A Helical Minibinder Against Hypoxanthine Phosphoribosyltransferase

The target is a bacterial hypoxanthine phosphoribosyltransferase, an enzyme that recycles purine bases. The site considered here poses a mixed chemical problem. Several lysines (Lys32, Lys110, Lys121, Lys133) make it strongly positive, while Leu113, Ala114 and Ala118 offer small greasy patches, and Gly89, Gly116 and Pro117 leave much of the backbone exposed. A binder must answer charge, grease and bare backbone within one small footprint.

Target sequence: MNKIGEVLFSESEILERVNDIAQEINNDYVNKNICFISILKGSFMFASDLMKQIKPDCEMDFLSISEFEGKSSTGQVQIKKDIDISIEGKHVILLENITNTGLTLNYLKKMLLARGPASVKIACFLKRSSIEKENIKIDYQGFQIKDNYLVGYGLDINQKFRNLKEIRHLQKVRK

The binder is a 79-residue minibinder that meets this surface mainly with two helices.

Starting binder sequence: SKKKKEEEEKQRQIIKDMMETLREQVEDIKNNPPTLLDLIVALINIRNVIERMTPEDFEEYKDELPEHLKIILEQMAKQ

All structures and outcomes below were computed by a structure prediction model, and no experiment has tested them. Each variant was compared with the parent sequence, meaning the best design up to that point.

The first mutation was Ile44 to Arg, in the binder's second helix, where Ile44 lay against the target's Ala114. The variant was less likely to bind, by the model. Arg44 hydrogen-bonded to the backbone of Ala114, but contacts made by neighbouring Leu37 and Val41 were lost. A large charged side chain probably suits this small nonpolar spot poorly. The parent sequence was kept.

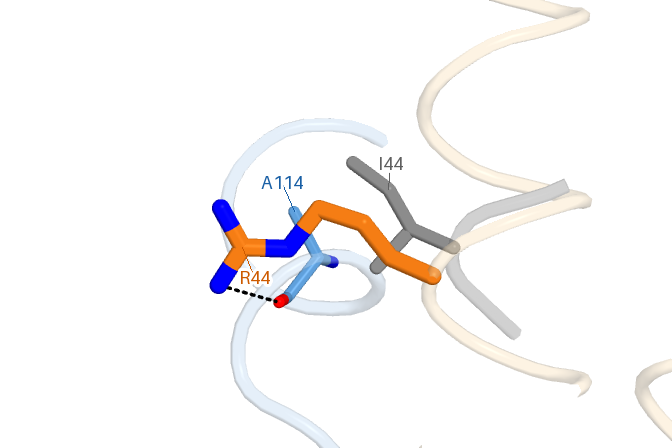
Ile44 to Arg beside the target's Ala114, with the old side chain in gray, the new one in orange and the target in blue. These views use one predicted model apiece and draw its polar contacts as dashes; the text goes by what most predictions agree on, which may be fewer bonds.

The next variant paired Thr35 to Trp with Ile44 to Leu. Thr35, in the loop before helix 2, made only slight contact with the target's Lys110, and Ile44 again covered Ala114. The pair was predicted to bind much worse, and the parent sequence stayed. Trp35 settled against Thr74, Leu44 hardly met Ala114, and Val41 lost its contact with Lys110. Leucine's different shape may fill the alanine patch less well, but the two changes cannot be separated.

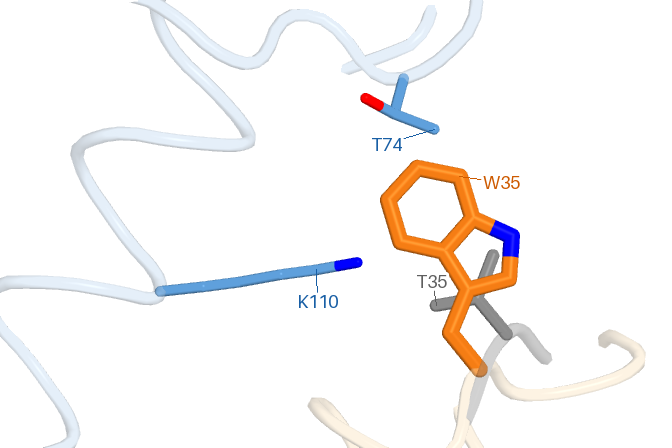
Thr35 to Trp, with the target's Thr74 and Lys110.

Two acidic residues were then replaced together: Glu24 to Trp in helix 1 and Asp38 to Tyr in helix 2. They had formed salt bridges with the target's Lys121 and Lys110, respectively. The modelled interaction became far weaker, and the variant was not carried forward. The model could not place this complex reliably, so its new contacts cannot be read. Losing two negative charges opposite lysines is a likely cause.

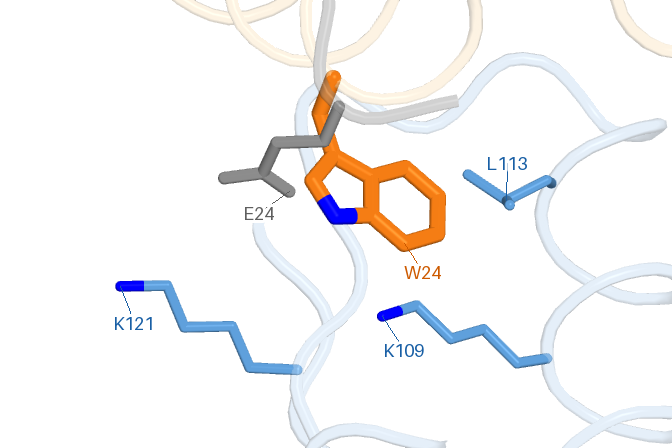
Glu24 to Trp, with the target's Lys109, Leu113 and Lys121.

Another pair joined Glu24 to Arg with Asn32 to Gln. Glu24 bridged to Lys121, and Asn32, in the loop between the helices, hydrogen-bonded to the target's Lys133. This variant was predicted to bind worse, leaving the parent sequence in place. Arg24 put a positive charge near the positive Lys121, which probably repels it, and Gln32 held no lasting contact. The share of each mutation is unknown.

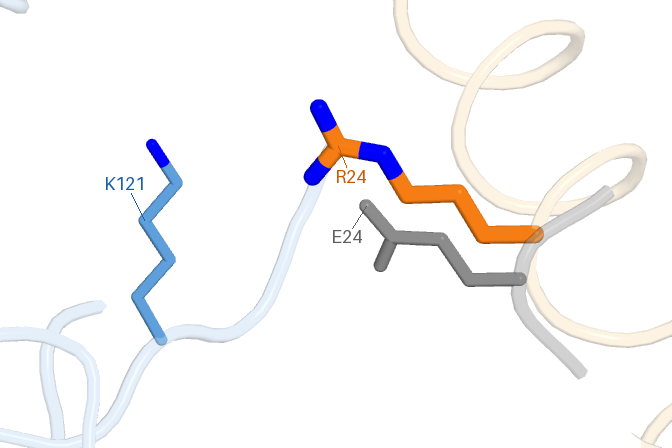
Glu24 to Arg, with the target's Lys121.

Asp17 to Glu tested length at constant charge. In helix 1, Asp17 formed a salt bridge with the target's Lys32, hydrogen-bonded to His91 and touched Ala118. The longer acid was less likely to bind, by the model, and was dropped. Glu17 kept both polar contacts but lost the one with Ala118, so the extra length perhaps fits less snugly.

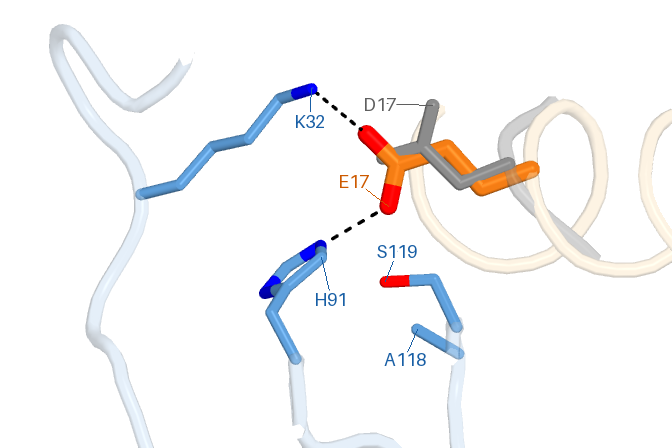
Asp17 to Glu, with the target's Lys32, His91, Ala118 and Ser119.

The following variant combined Gln25 to Met in helix 1 with Leu37 to Phe in helix 2. Gln25 only grazed the target's Leu113, whereas Leu37 lay on Tyr107 and Lys110. The modelled interaction got stronger, and this double mutant became the parent sequence. Met25 now covered Leu113, Phe37 kept both of its predecessor's partners, and the binder's Asn45 gained a hydrogen bond to the backbone of Leu113. More nonpolar surface is a reasonable explanation, though neither mutation was tested alone.

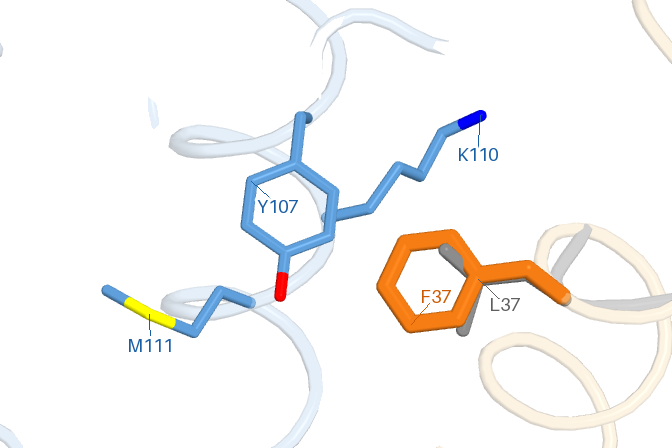
Leu37 to Phe, with the target's Tyr107, Lys110 and Met111.

Thr21 to Leu came next, together with Ile44 to Leu. Thr21, in helix 1, hydrogen-bonded to the backbone of Ala118, while Ile44 still sat on Ala114. Predicted binding fell sharply, and the parent sequence was retained. Leu21 turned to Leu113 instead, and Leu44 again made little of Ala114. Leucine cannot replace threonine's side-chain hydrogen bond, which may explain part of the loss.

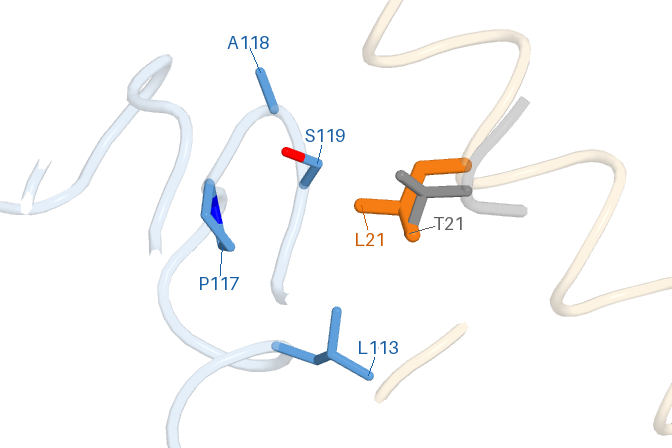
Thr21 to Leu, with the target's Leu113, Pro117, Ala118 and Ser119.

Ile44 to Val was then tried alone, trimming the side chain that covered Ala114. The model saw practically no difference, and the parent sequence was left unchanged. Val44 still covered Ala114; Asp38 gained contact with Lys110 while Val41 lost Leu113. Valine is similar to isoleucine in shape and polarity, which probably explains the tolerance.

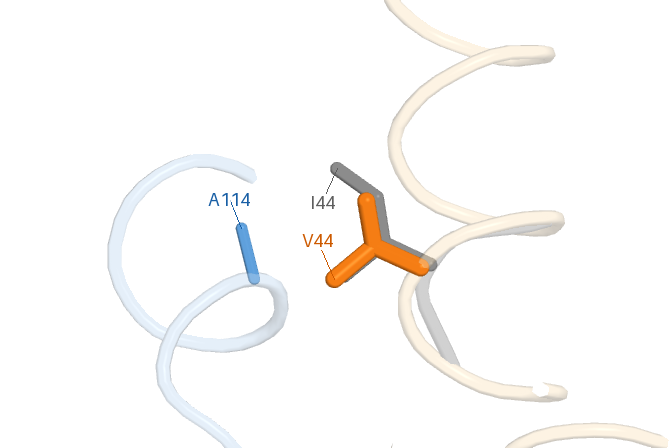
Ile44 to Val, with the target's Ala114.

A further double mutant carried Asp17 to Asn and Asp38 to Arg. Asp17 held Lys32 and His91, and Asp38 bridged to Lys110. The variant was much less likely to bind, by the model, and was set aside. No trustworthy arrangement emerged for either new side chain. Removing one negative charge and reversing another among lysines probably hurt, in unknown proportions.

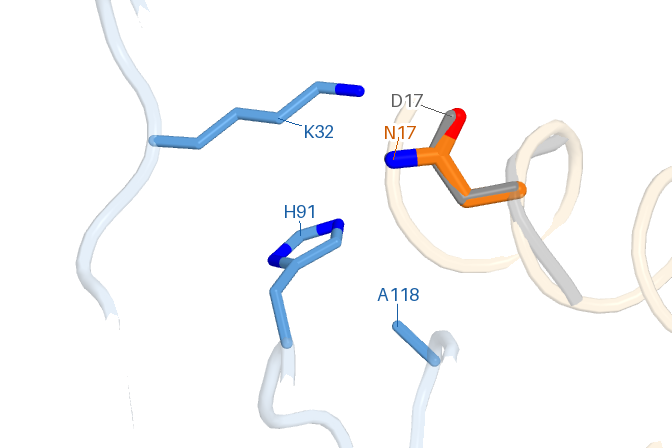
Asp17 to Asn, with the variant laid onto the earlier design's pose and the target's Lys32, His91 and Ala118 drawn.

Ile14 to Ala shortened a helix 1 residue that rested on the target's Gly89. This was predicted to bind worse, so Ile14 stayed. Ala14 made only faint contact with Gly89 and Ala118, consistent with a loss of nonpolar surface.

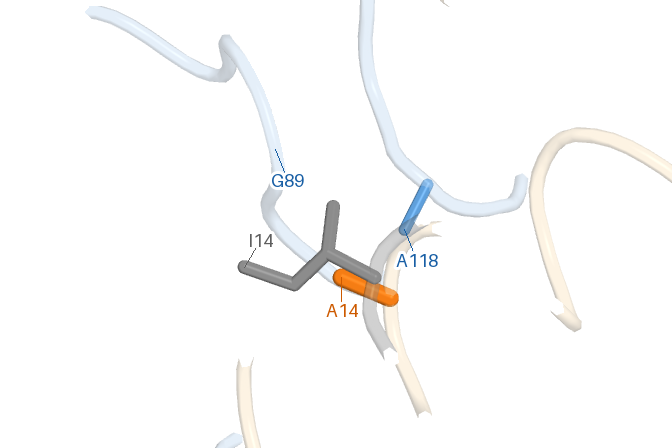
Ile14 to Ala, with the target's Gly89 and Ala118.

In helix 2, Asn48 to Leu replaced a polar residue resting on the target's Gly116. The modelled interaction weakened, and the mutation was not kept. Leu48 skimmed Leu113, Ala114, Arg115 and Gly116 without settling firmly on any. Added grease evidently found no good partner here.

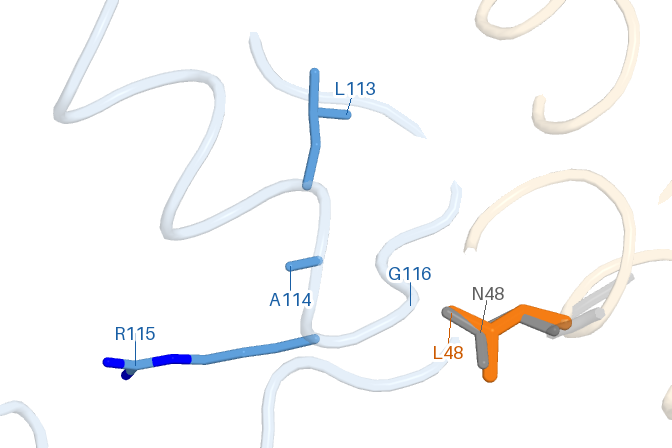
Asn48 to Leu, with the target's Leu113, Ala114, Arg115 and Gly116.

Asp17 to Met removed the acid that faced Lys32 and His91. Binding was predicted to be much worse, and the parent sequence stood. Met17 still touched His91, but the salt bridge and hydrogen bond were gone, as was Thr21's hydrogen bond to Ala118. Asn32 and Asp38 gained contacts with Lys133 and Lys110, evidently without compensating. An uncharged side chain probably cannot do this acid's work.

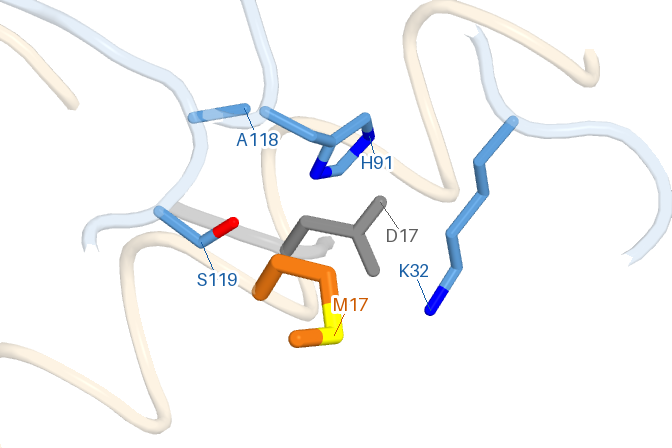
Asp17 to Met, with the target's Lys32, His91, Ala118 and Ser119.

Glu24 to His was a single mutation at the residue bridging to Lys121. The variant was less likely to bind, by the model, and Glu24 was retained. His24 found no stable partner on the target, and the loss of negative charge opposite a lysine is the likely reason.

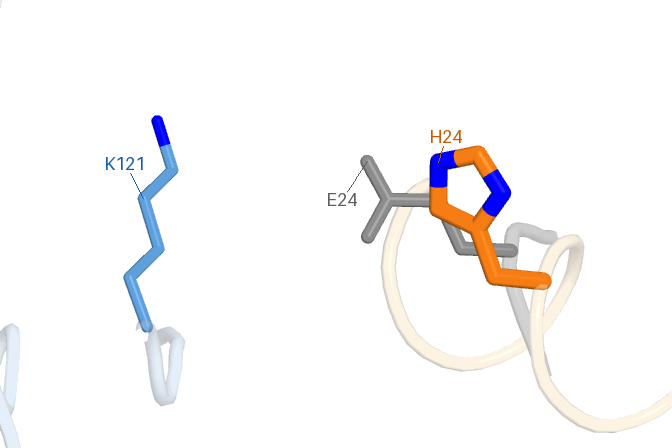
Glu24 to His, with the target's Lys121.

Next came Met18 to Lys in helix 1 with Thr54 to Ser in a loop. Met18 lay against the target's Ala118, and Thr54 had no steady contact. The pair was predicted to bind better and became the new parent sequence. Lys18 formed a salt bridge with Glu88, hydrogen-bonded to the backbone of Gly116 and touched Pro117 and Ala118. The binder's Arg52 and Asn48 also reached Glu88, though Asp17 lost its salt bridge with Lys32. Pairing a positive charge with Glu88 probably helped; Ser54 still touched nothing steadily, but its effect was not isolated.

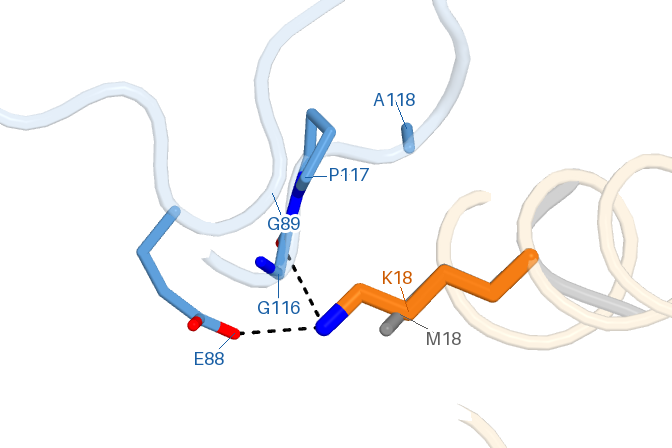
Met18 to Lys, with the target's Glu88, Gly89, Gly116, Pro117 and Ala118.

Asp38 to Ser isolated the acid that bridged to Lys110. The modelled interaction became far weaker, and the parent sequence was kept. The binder shifted on the target, Ser38 had no lasting contact, and Asn48 lost its hydrogen bond to Glu88. Serine has no charge to offer the lysine, a likely root of the trouble.

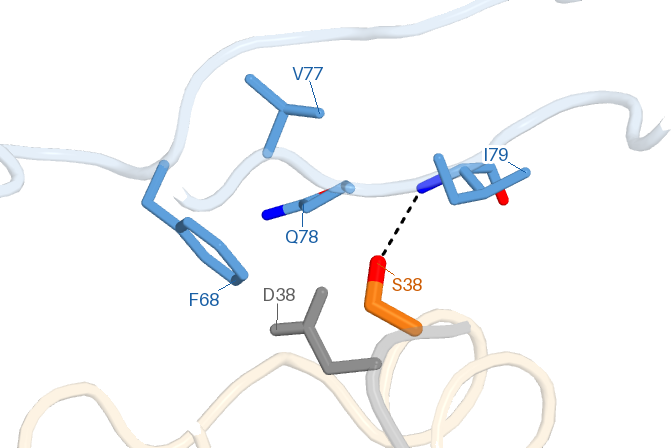
Asp38 to Ser, with the old binder laid onto the new pose and the target's Phe68, Val77, Gln78 and Ile79 drawn.

Asp38 to Tyr was then joined by Asn45 to Lys. Asp38 bridged to Lys110, and Asn45 hydrogen-bonded to the backbone of Leu113. The pair was much less likely to bind, by the model, and was discarded. Its placement was too uncertain to interpret. The lost acid fits the earlier losses at position 38, but the effect of Lys45 remains unclear.

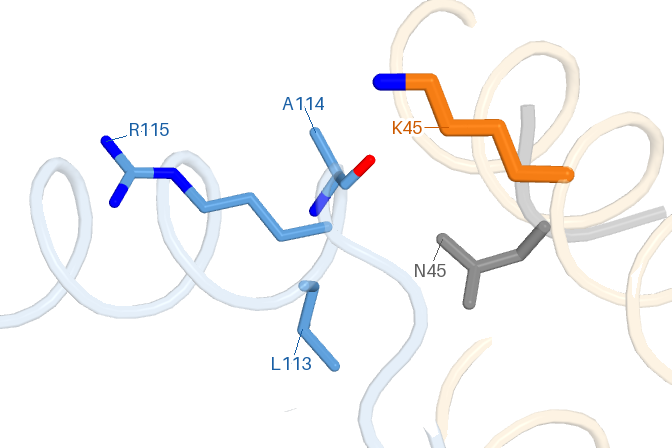
Asn45 to Lys, with the variant laid onto the earlier design's pose and the target's Leu113, Ala114 and Arg115 drawn.

Phe37 to Leu and Val41 to Pro were made together in helix 2. Phe37 covered Tyr107 and Lys110, while Val41 touched Lys110, Leu113 and Ala114. Predicted binding dropped severely, and neither mutation was adopted. Again, the model gave no dependable placement. Proline tends to disrupt helices and may be the main culprit, but the pair does not prove it.

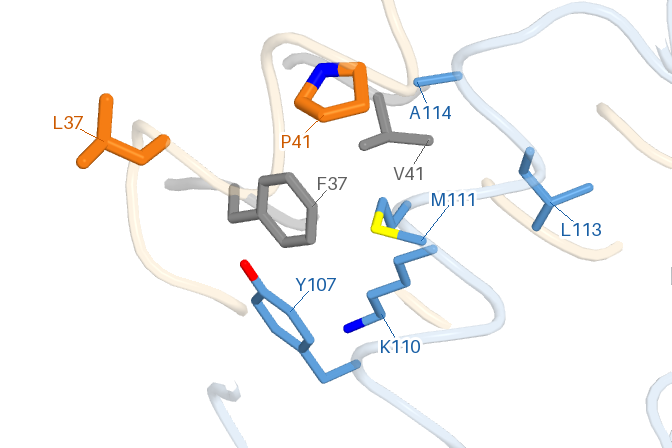
Val41 to Pro and Phe37 to Leu, with the target's Tyr107, Lys110, Met111, Leu113 and Ala114.

Asn45 to Tyr changed the residue whose side chain hydrogen-bonded to the backbone of Leu113. The variant was predicted to bind better and replaced the parent sequence. Tyr45 spread over Leu113, Gly116 and Pro117 and hydrogen-bonded to the backbone of Pro117, while Lys18 lost its contact with Pro117. A broad aromatic ring with a polar hydroxyl plausibly suits this mix of nonpolar surface and open backbone.

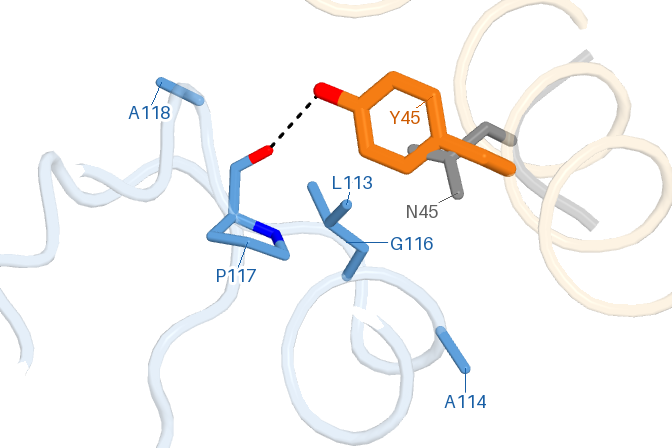
Asn45 to Tyr, with the target's Leu113, Ala114, Gly116, Pro117 and Ala118.

That last variant was the best overall, and by the model it is much more likely to bind than the starting design. It carries Lys18, Met25, Phe37, Tyr45 and Ser54.

Final binder sequence: SKKKKEEEEKQRQIIKDKMETLREMVEDIKNNPPTLFDLIVALIYIRNVIERMSPEDFEEYKDELPEHLKIILEQMAKQ

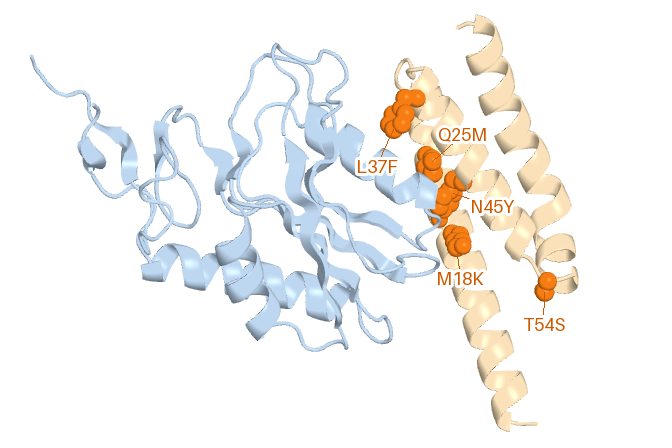
The whole final complex, with the target in pale blue, the binder in pale orange and the side chains that differ from the start as orange spheres.

The predictions favor a binder that matches this target's charges one by one. Acids belong at positions 24 and 38, facing Lys121 and Lys110; every replacement tried there accompanied a loss, and His24 and Ser38 did so alone. Position 17 favors aspartate specifically, since even glutamate fell short. Its hydrogen bond to His91 persists in the final design, although its salt bridge with Lys32 does not. Near Glu88 the preference reverses: Lys18 and Arg52 supply positive charge, and Asn48 adds a hydrogen bond.

Between these charges, the site favors fitted nonpolar side chains. Position 44 needs a compact one over Ala114: isoleucine and valine scored alike, arginine did worse, and leucine appeared only in losing pairs. Ile14 should keep its bulk, and Tyr45 serves Leu113, Gly116 and Pro117 well. Met25 and Phe37 look useful, but only as a pair. Thr21 is worth keeping for its hydrogen bond to the backbone of Ala118, though its one replacement was never tested alone. What to avoid is positive charge facing the lysines, the loss of acids that pair with them, grease at position 48 and, more tentatively, proline within helix 2.